# Mutating a minibinder against a Fusobacterium tetratricopeptide repeat family protein

Target sequence: MLRDNNNFLEKKDFFEQGMLALHFDRPLEAIKYLLLLEEKNSAISFNIALCYLKAQKYETVLFYLEKALAEIRRNRSIEISKDNYPELLAFEEENETYTKPMLYLTPLQFPDLAREQILRLMVDILFILEKKEDMYKIINSLKNKNYKNVKDKIKRS

Starting binder: SQKPLFEKIEHLGINVGEIPDPAERKRKLEKLLKIAEKLYRKVKAAGDDPEGERAGESAIKVIRDLIAAS

The two are predicted to dock like this:
Amino acid sequence: MLRDNNNFLEKKDFFEQGMLALHFDRPLEAIKYLLLLEEKNSAISFNIALCYLKAQKYETVLFYLEKALAEIRRNRSIEISKDNYPELLAFEEENETYTKPMLYLTPLQFPDLAREQILRLMVDILFILEKKEDMYKIINSLKNKNYKNVKDKIKRS
Amino acid sequence: SQKPLFEKIEHLGINVGEIPDPAERKRKLEKLLKIAEKLYRKVKAAGDDPEGERAGESAIKVIRDLIAAS
């Protein structure tokens, strides 16, 4: 058929469809949308990793987490305010929200948070794969050592 | 602008709202609400971030609605 010329904000449309699909636990639909995105954005790679996590493809999850980590850009103009950031960080330390989809803007606005979210999930995957040495390398690179999932993995290894 | 931070807070509320245990869900939503309200008061007092104010109002409403539904 005919051409698809009705693509306005297509990057955001595909990302939002992927997010919606992940929210409703439809990883096969989510990955179709996310793989259409050619942009280098850690949220895209992280959310693709979450799709493979639902399928228990742990080595593929690790691949996409490493890709997401490599795509983090350090940009001071993106971190807007830290006045209440310590309290939000403490909230995240105790919760499993690191396993939920990453917003499009998080790696741009909060690259340190995005990095830490990626590393937290990598710890879980490396624990599942029984790769303790690699797991401890990731734990040692975390700026925050107080995440509940990390402390739990230290106790259990 | 604090709009991205409030969007993140709203997203955290939605994710925490999926916790199956109602007591744990409510407790965590109430904690997140206090964080959102504190940030909102600072943004409103400064008066120079209308998009942040709107995003803060949205995040607080979403979290309050989730608490009420618990």

All structures and binding outcomes here are computed predictions, not experimental measurements.

## L32F

Q: Does L32F make this a better or a worse binder in the prediction?

A: A worse one. Binder L32, in helix 2, rests against target F91. Phenylalanine also reaches target L88, but its ring may be too bulky here. The parent sequence stays, since only an improvement replaces it.

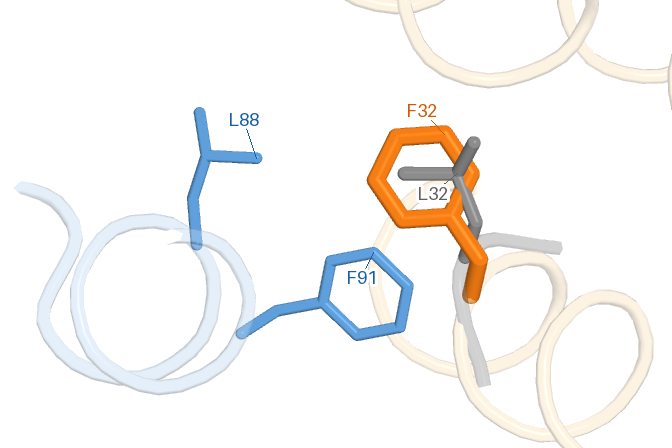
L32F near target L88 and F91, with the old side chain gray, the new one orange and target residues blue. Here and below, any dashes link polar atoms that lie close in one sampled model; a bond that most other predictions lack is treated as absent in the text.

## K8S+K31E

Q: Is K8S+K31E likely to harm binding?

A: Yes, the predicted harm is large. In helix 1, serine gives up lysine's salt bridge to target E92 and its packing on L113. In helix 2, binder E31 still meets target F91. Binder L5, H11 and E18 also lose contacts, and neither mutation can be blamed alone.

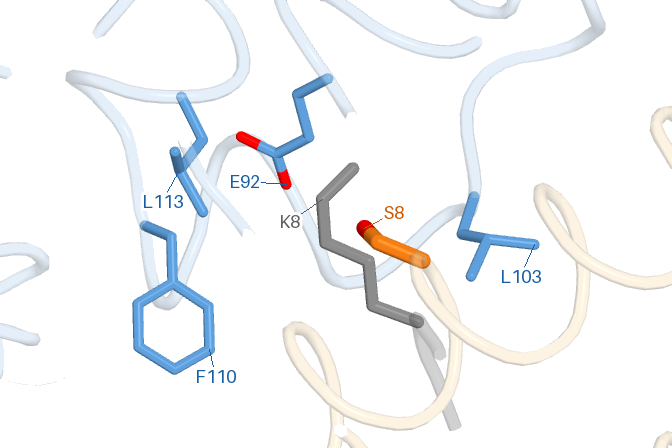
K8S with target E92, L103, F110 and L113.

## K31D

Q: Would K31D be a gain or a loss for predicted binding?

A: Neither. Aspartate touches target F91 as lysine did, although binder K28 loses that contact. An acid seems tolerable here, hinting that K8S drove the previous loss.

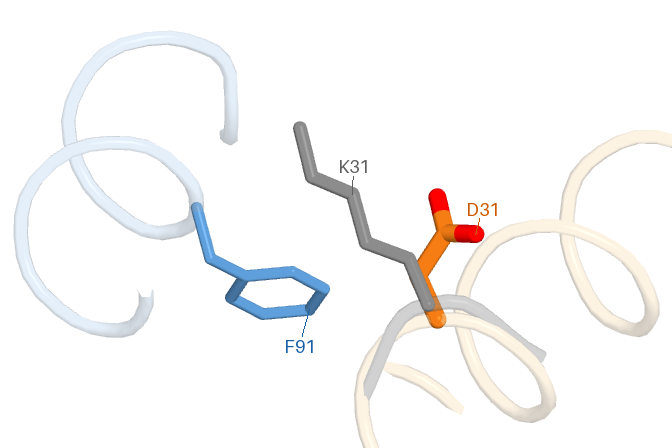
K31D beside target F91.

## K8P+H11L

Q: Does K8P+H11L help, hurt or leave modelled binding alone?

A: It hurts badly, leaving no reliable binding arrangement. Proline cannot form lysine's salt bridge to target E92 and may distort helix 1. Leucine cannot replace histidine's hydrogen bond to the backbone of target P101. Either could be responsible.

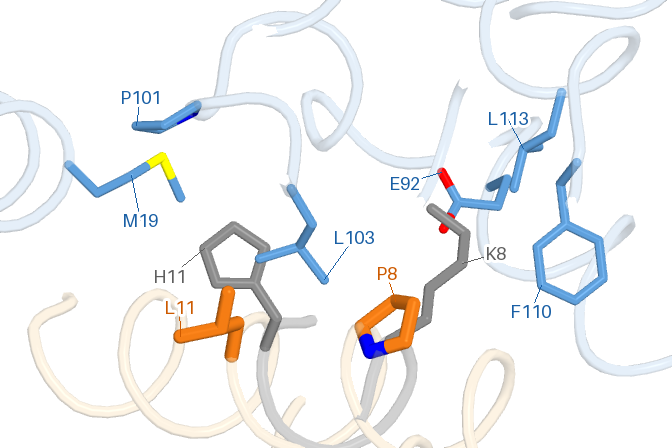
K8P+H11L with target residues including E92, P101, L103 and L113.

## E18D

Q: How would the predicted affinity of an E18D mutant compare with the parent sequence's?

A: It is roughly unchanged. Binder E18, in helix 1, hydrogen-bonds to target H23 and forms a salt bridge with K100. The shorter aspartate only grazes them, so these links appear dispensable.

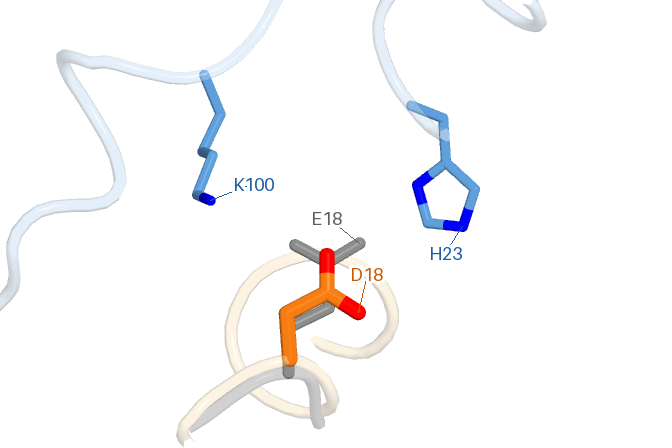
E18D with target H23 and K100.

## Q2L+P4A

Q: Suppose we introduce Q2L+P4A. What happens to predicted binding?

A: It decreases. At the start of helix 1, leucine brushes target N84, where glutamine had no lasting partner. Alanine keeps proline's contacts with target Q109 and F110 and adds L105. The contacts do not explain the decline.

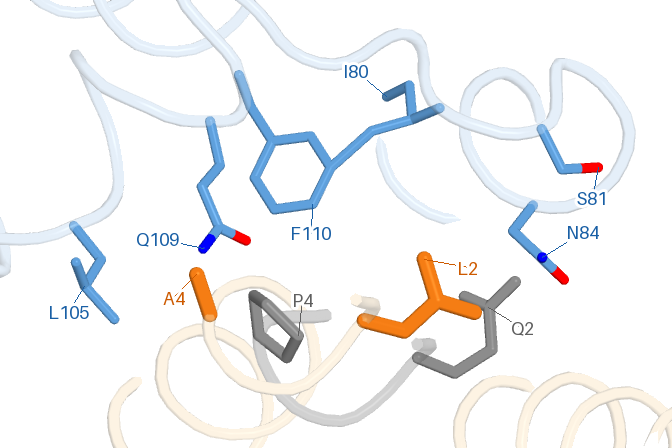
Q2L+P4A with target residues including N84, L105, Q109 and F110.

## L12F+I35F

Q: Is the L12F+I35F mutant predicted to be a better or a worse binder?

A: Much worse. In helix 1, binder position 12 trades target T97 for L88. In helix 2, position 35 trades target F91 for Y85. Both rings now press on target L88, perhaps crowding the interface, and binder K8 loses its salt bridge.

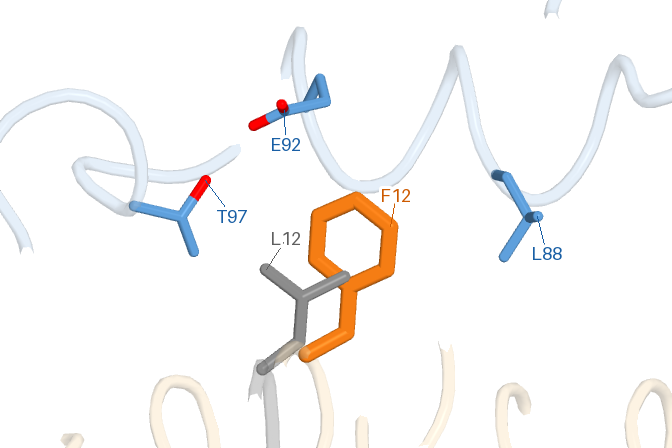
L12F with target L88, E92 and T97.

## K38L+K42Q

Q: Should we expect K38L+K42Q to harm binding?

A: Yes, predicted binding falls. Binder K38, in helix 2, forms a salt bridge with target E87, which leucine hardly reaches. Position 42 has no persistent target contact before or after, so the lost charge pair is the likelier cause, though it is not isolated.

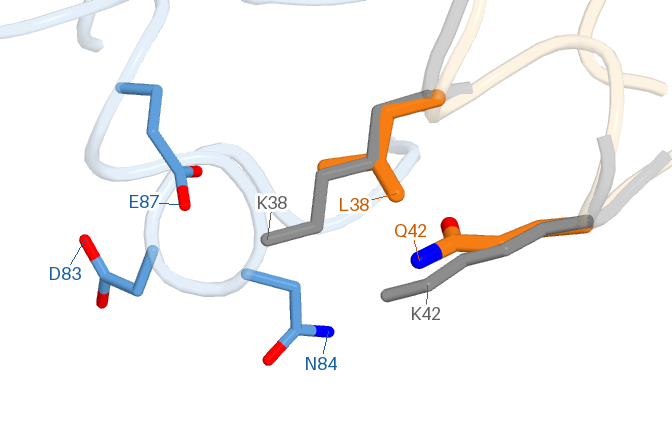
K38L+K42Q with target D83, N84 and E87.

## N15Q+I35V

Q: Is N15Q+I35V a predicted gain or loss?

A: A loss. Glutamine in helix 1 keeps asparagine's contact with target K100 and adds T97. Valine, smaller than isoleucine, no longer reaches target F91, and binder I9, E18 and K28 also lose contacts. Looser packing is plausible, but the mutations cannot be separated.

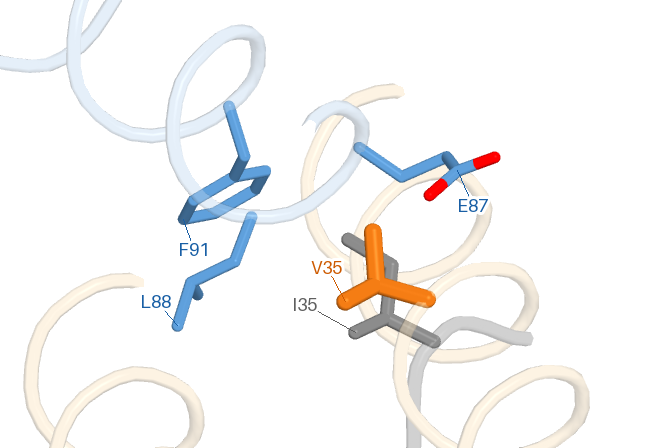
I35V with target E87, L88 and F91.

## L32K

Q: How does L32K rate for predicted binding: helpful, harmful or neutral?

A: Very harmful, and the model finds no dependable placement for the binder. A charge replaces the leucine against target F91. Together with L32F, this suggests the site needs a nonpolar side chain of moderate size.

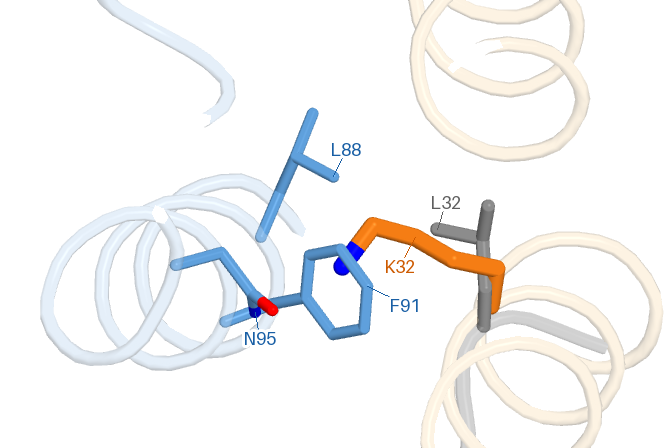
L32K laid onto the earlier design's pose, with target L88, F91 and N95.

## I35H

Q: Imagine a mutant differing from the parent sequence only by I35H. How does its predicted affinity compare?

A: It is far lower, and the bound arrangement becomes uncertain. Isoleucine nestles against target E87, L88 and F91. Histidine's flat, polar ring probably suits this largely greasy patch poorly.

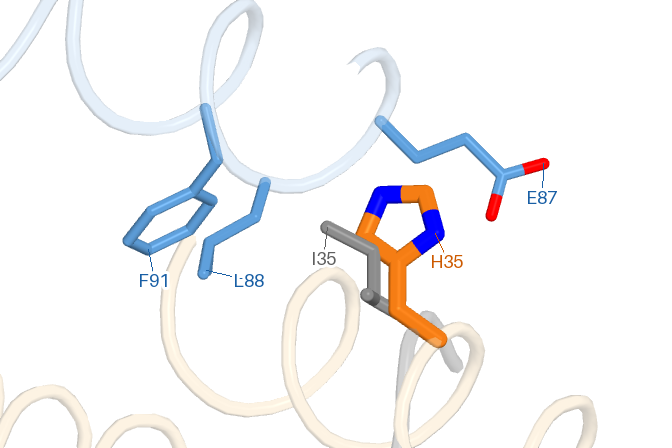
I35H with target E87, L88 and F91.

## K8Y

Q: If we introduce K8Y, what happens to modelled binding?

A: It increases, and this mutant becomes the parent sequence. Tyrosine replaces the salt bridge to target E92 with a hydrogen bond, keeps L113 and adds packing on I80. A ring with a polar tip plausibly serves both the nonpolar surface and the acid.

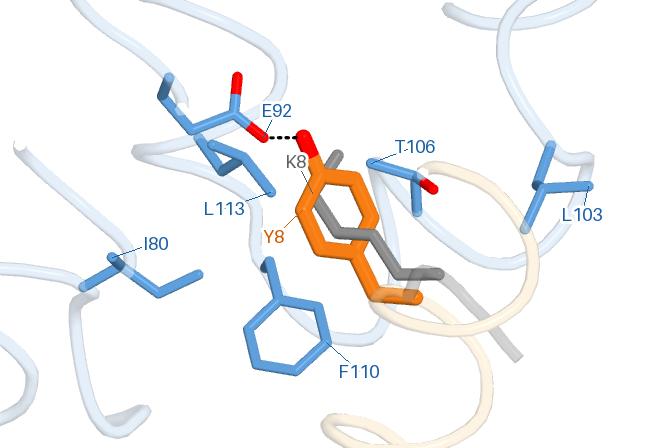
K8Y with target residues including I80, E92, F110 and L113.

## I35K

Q: Does I35K give a better or a worse binder in the model?

A: A far worse one. Lysine hydrogen-bonds to the backbone of target E87 and still touches F91, but loses L88. The new bond apparently cannot repay the loss of isoleucine's nonpolar fit.

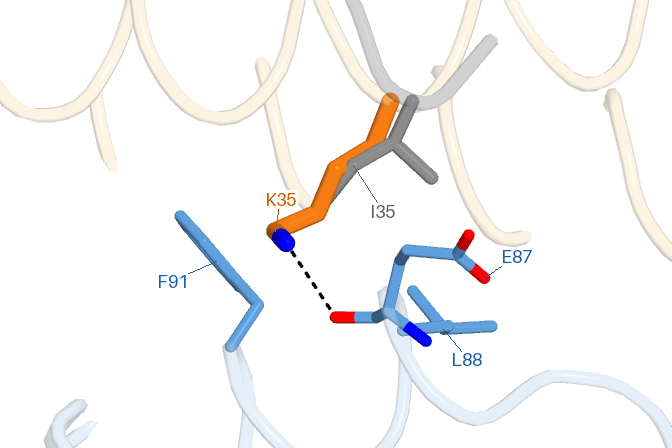
I35K with target E87, L88 and F91.

## L12A+L39K

Q: Is L12A+L39K likely to be harmful?

A: Yes, predicted binding drops sharply. Alanine loses leucine's contacts with target F91, E92 and T97, probably leaving a gap, and binder I35 slips off F91. In helix 2, lysine meets target N84 where leucine skimmed Y85. Each mutation's share is unknown.

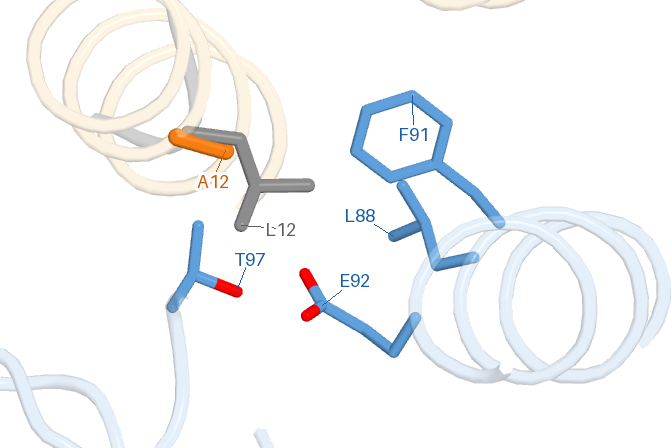
L12A with target L88, F91, E92 and T97.

## L39H

Q: Would L39H be a gain or a loss for computed binding?

A: Neither. Histidine leans on target Y85 more fully than leucine does, without benefit. This position seems to be a tolerant edge of the interface.

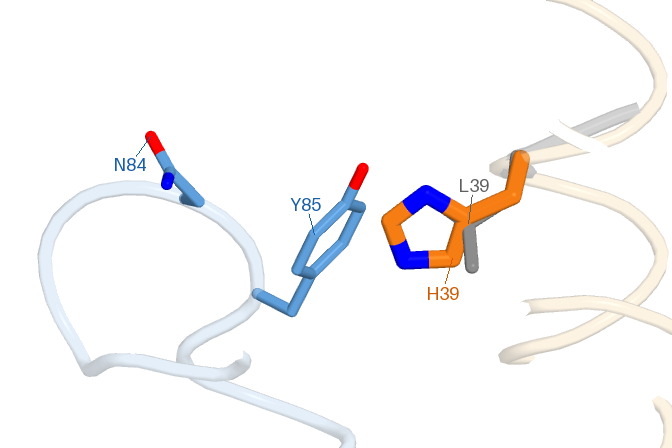
L39H with target N84 and Y85.

## L12Y

Q: Is L12Y predicted to help, hurt or make no difference?

A: It hurts greatly. Tyrosine keeps leucine's partners, adds target L88 and hydrogen-bonds to E92, while binder Y8 stops packing on E92. Despite the extra contacts, the ring probably fits this space poorly.

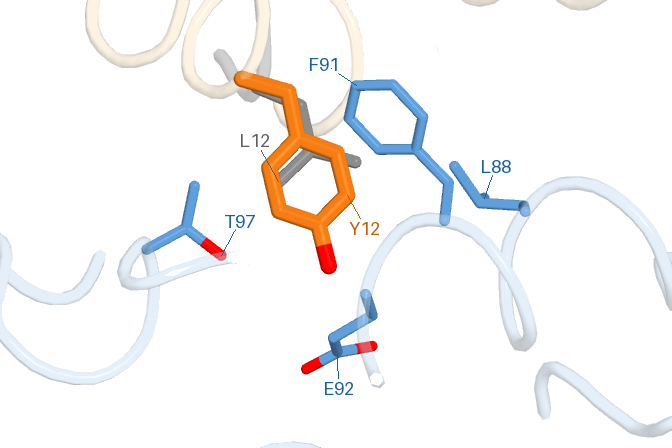
L12Y with target L88, F91, E92 and T97.

## N15Y+L39I

Q: With only N15Y+L39I changed, how does predicted affinity compare with the parent sequence's?

A: It is comparable. Tyrosine lies against target K100 as asparagine did, and isoleucine settles closer to target Y85. Binder E18 loses its salt bridge, which again looks nonessential.

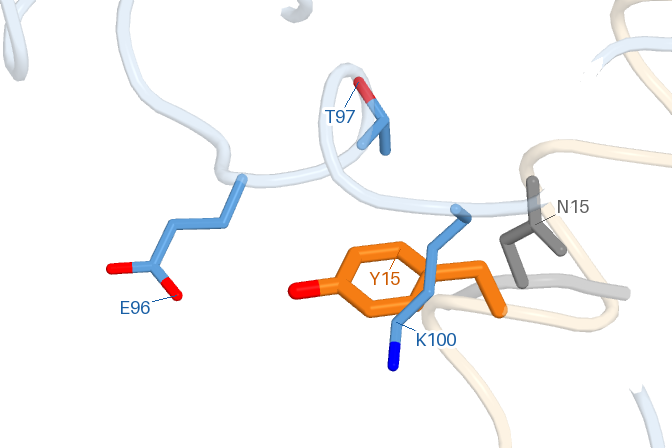
N15Y with target E96, T97 and K100.

## L5V+V16Q

Q: Suppose we introduce L5V+V16Q. What does the model predict for binding?

A: A large increase, making this the parent sequence. In helix 1, valine at position 5 keeps target Y85 and F110 and exchanges I80 for I78. Glutamine at 16 keeps the contact with target F91. Binder Q2, P4 and Y8 gain packing on target Y85, I78 and F110 respectively, while Y8 and L12 stop packing on E92. The helix may sit more snugly, but neither mutation earns the credit alone.

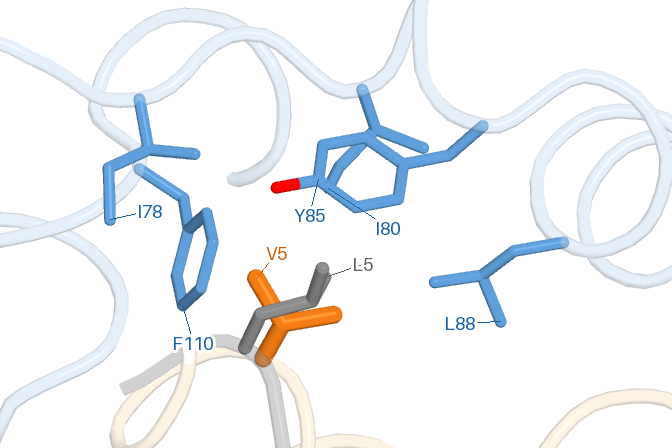
L5V with target I78, I80, Y85, L88 and F110.

## Q2L+L12M

Q: Is the Q2L+L12M mutant predicted to bind better or worse?

A: Worse, so the parent sequence stays. Leucine still touches target Y85 but cannot make the hydrogen bond that binder Q2 now forms. Methionine keeps target F91 and trades T97 for L88, and binder K31 loses a salt bridge to target E94. Either mutation could contribute.

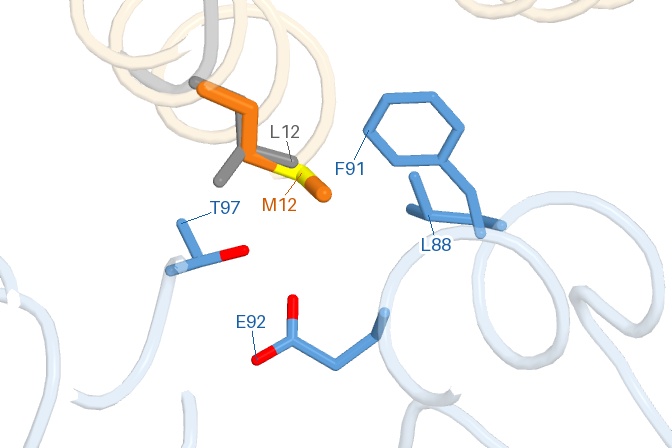
L12M with target L88, F91, E92 and T97.

## The resulting design

The best design carries L5V+K8Y+V16Q. It is predicted to bind far better than the starting binder, with a confidently modelled interface.

Final binder: SQKPVFEYIEHLGINQGEIPDPAERKRKLEKLLKIAEKLYRKVKAAGDDPEGERAGESAIKVIRDLIAAS

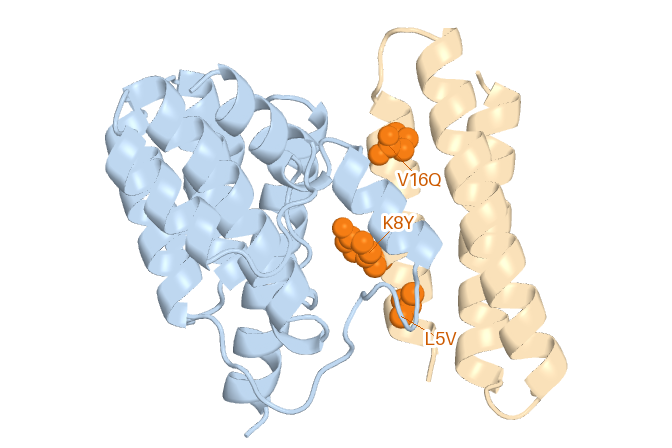
The final complex, with the target pale blue, the binder pale orange and the side chains that differ from the start as orange spheres.

## What this target wants from a binder

The predictions favor medium-sized aliphatic side chains around target L88 and F91, supplied by binder L12, L32 and I35. Every mutant altering these fares worse, although some carry a second mutation. Avoid rings at all three and lysine at 32 or 35. Shrinking 12 or 35 also looks risky.

At binder position 8, the predictions favor tyrosine, which in the final model packs on target F110 and L113 and hydrogen-bonds to E92 and Q117. Serine and proline there appear only in much poorer double mutants. Binder V5, against target I78, Y85 and F110, and Q16, against F91, are favored as a pair.

On less direct evidence, keep binder K38 opposite target E87, H11 at the backbone of target P101, and Q2 beside target Y85. Binder positions 15, 18, 31 and 39 tolerate some changes. Throughout, predicted binding appears to depend more on fit than on added contacts.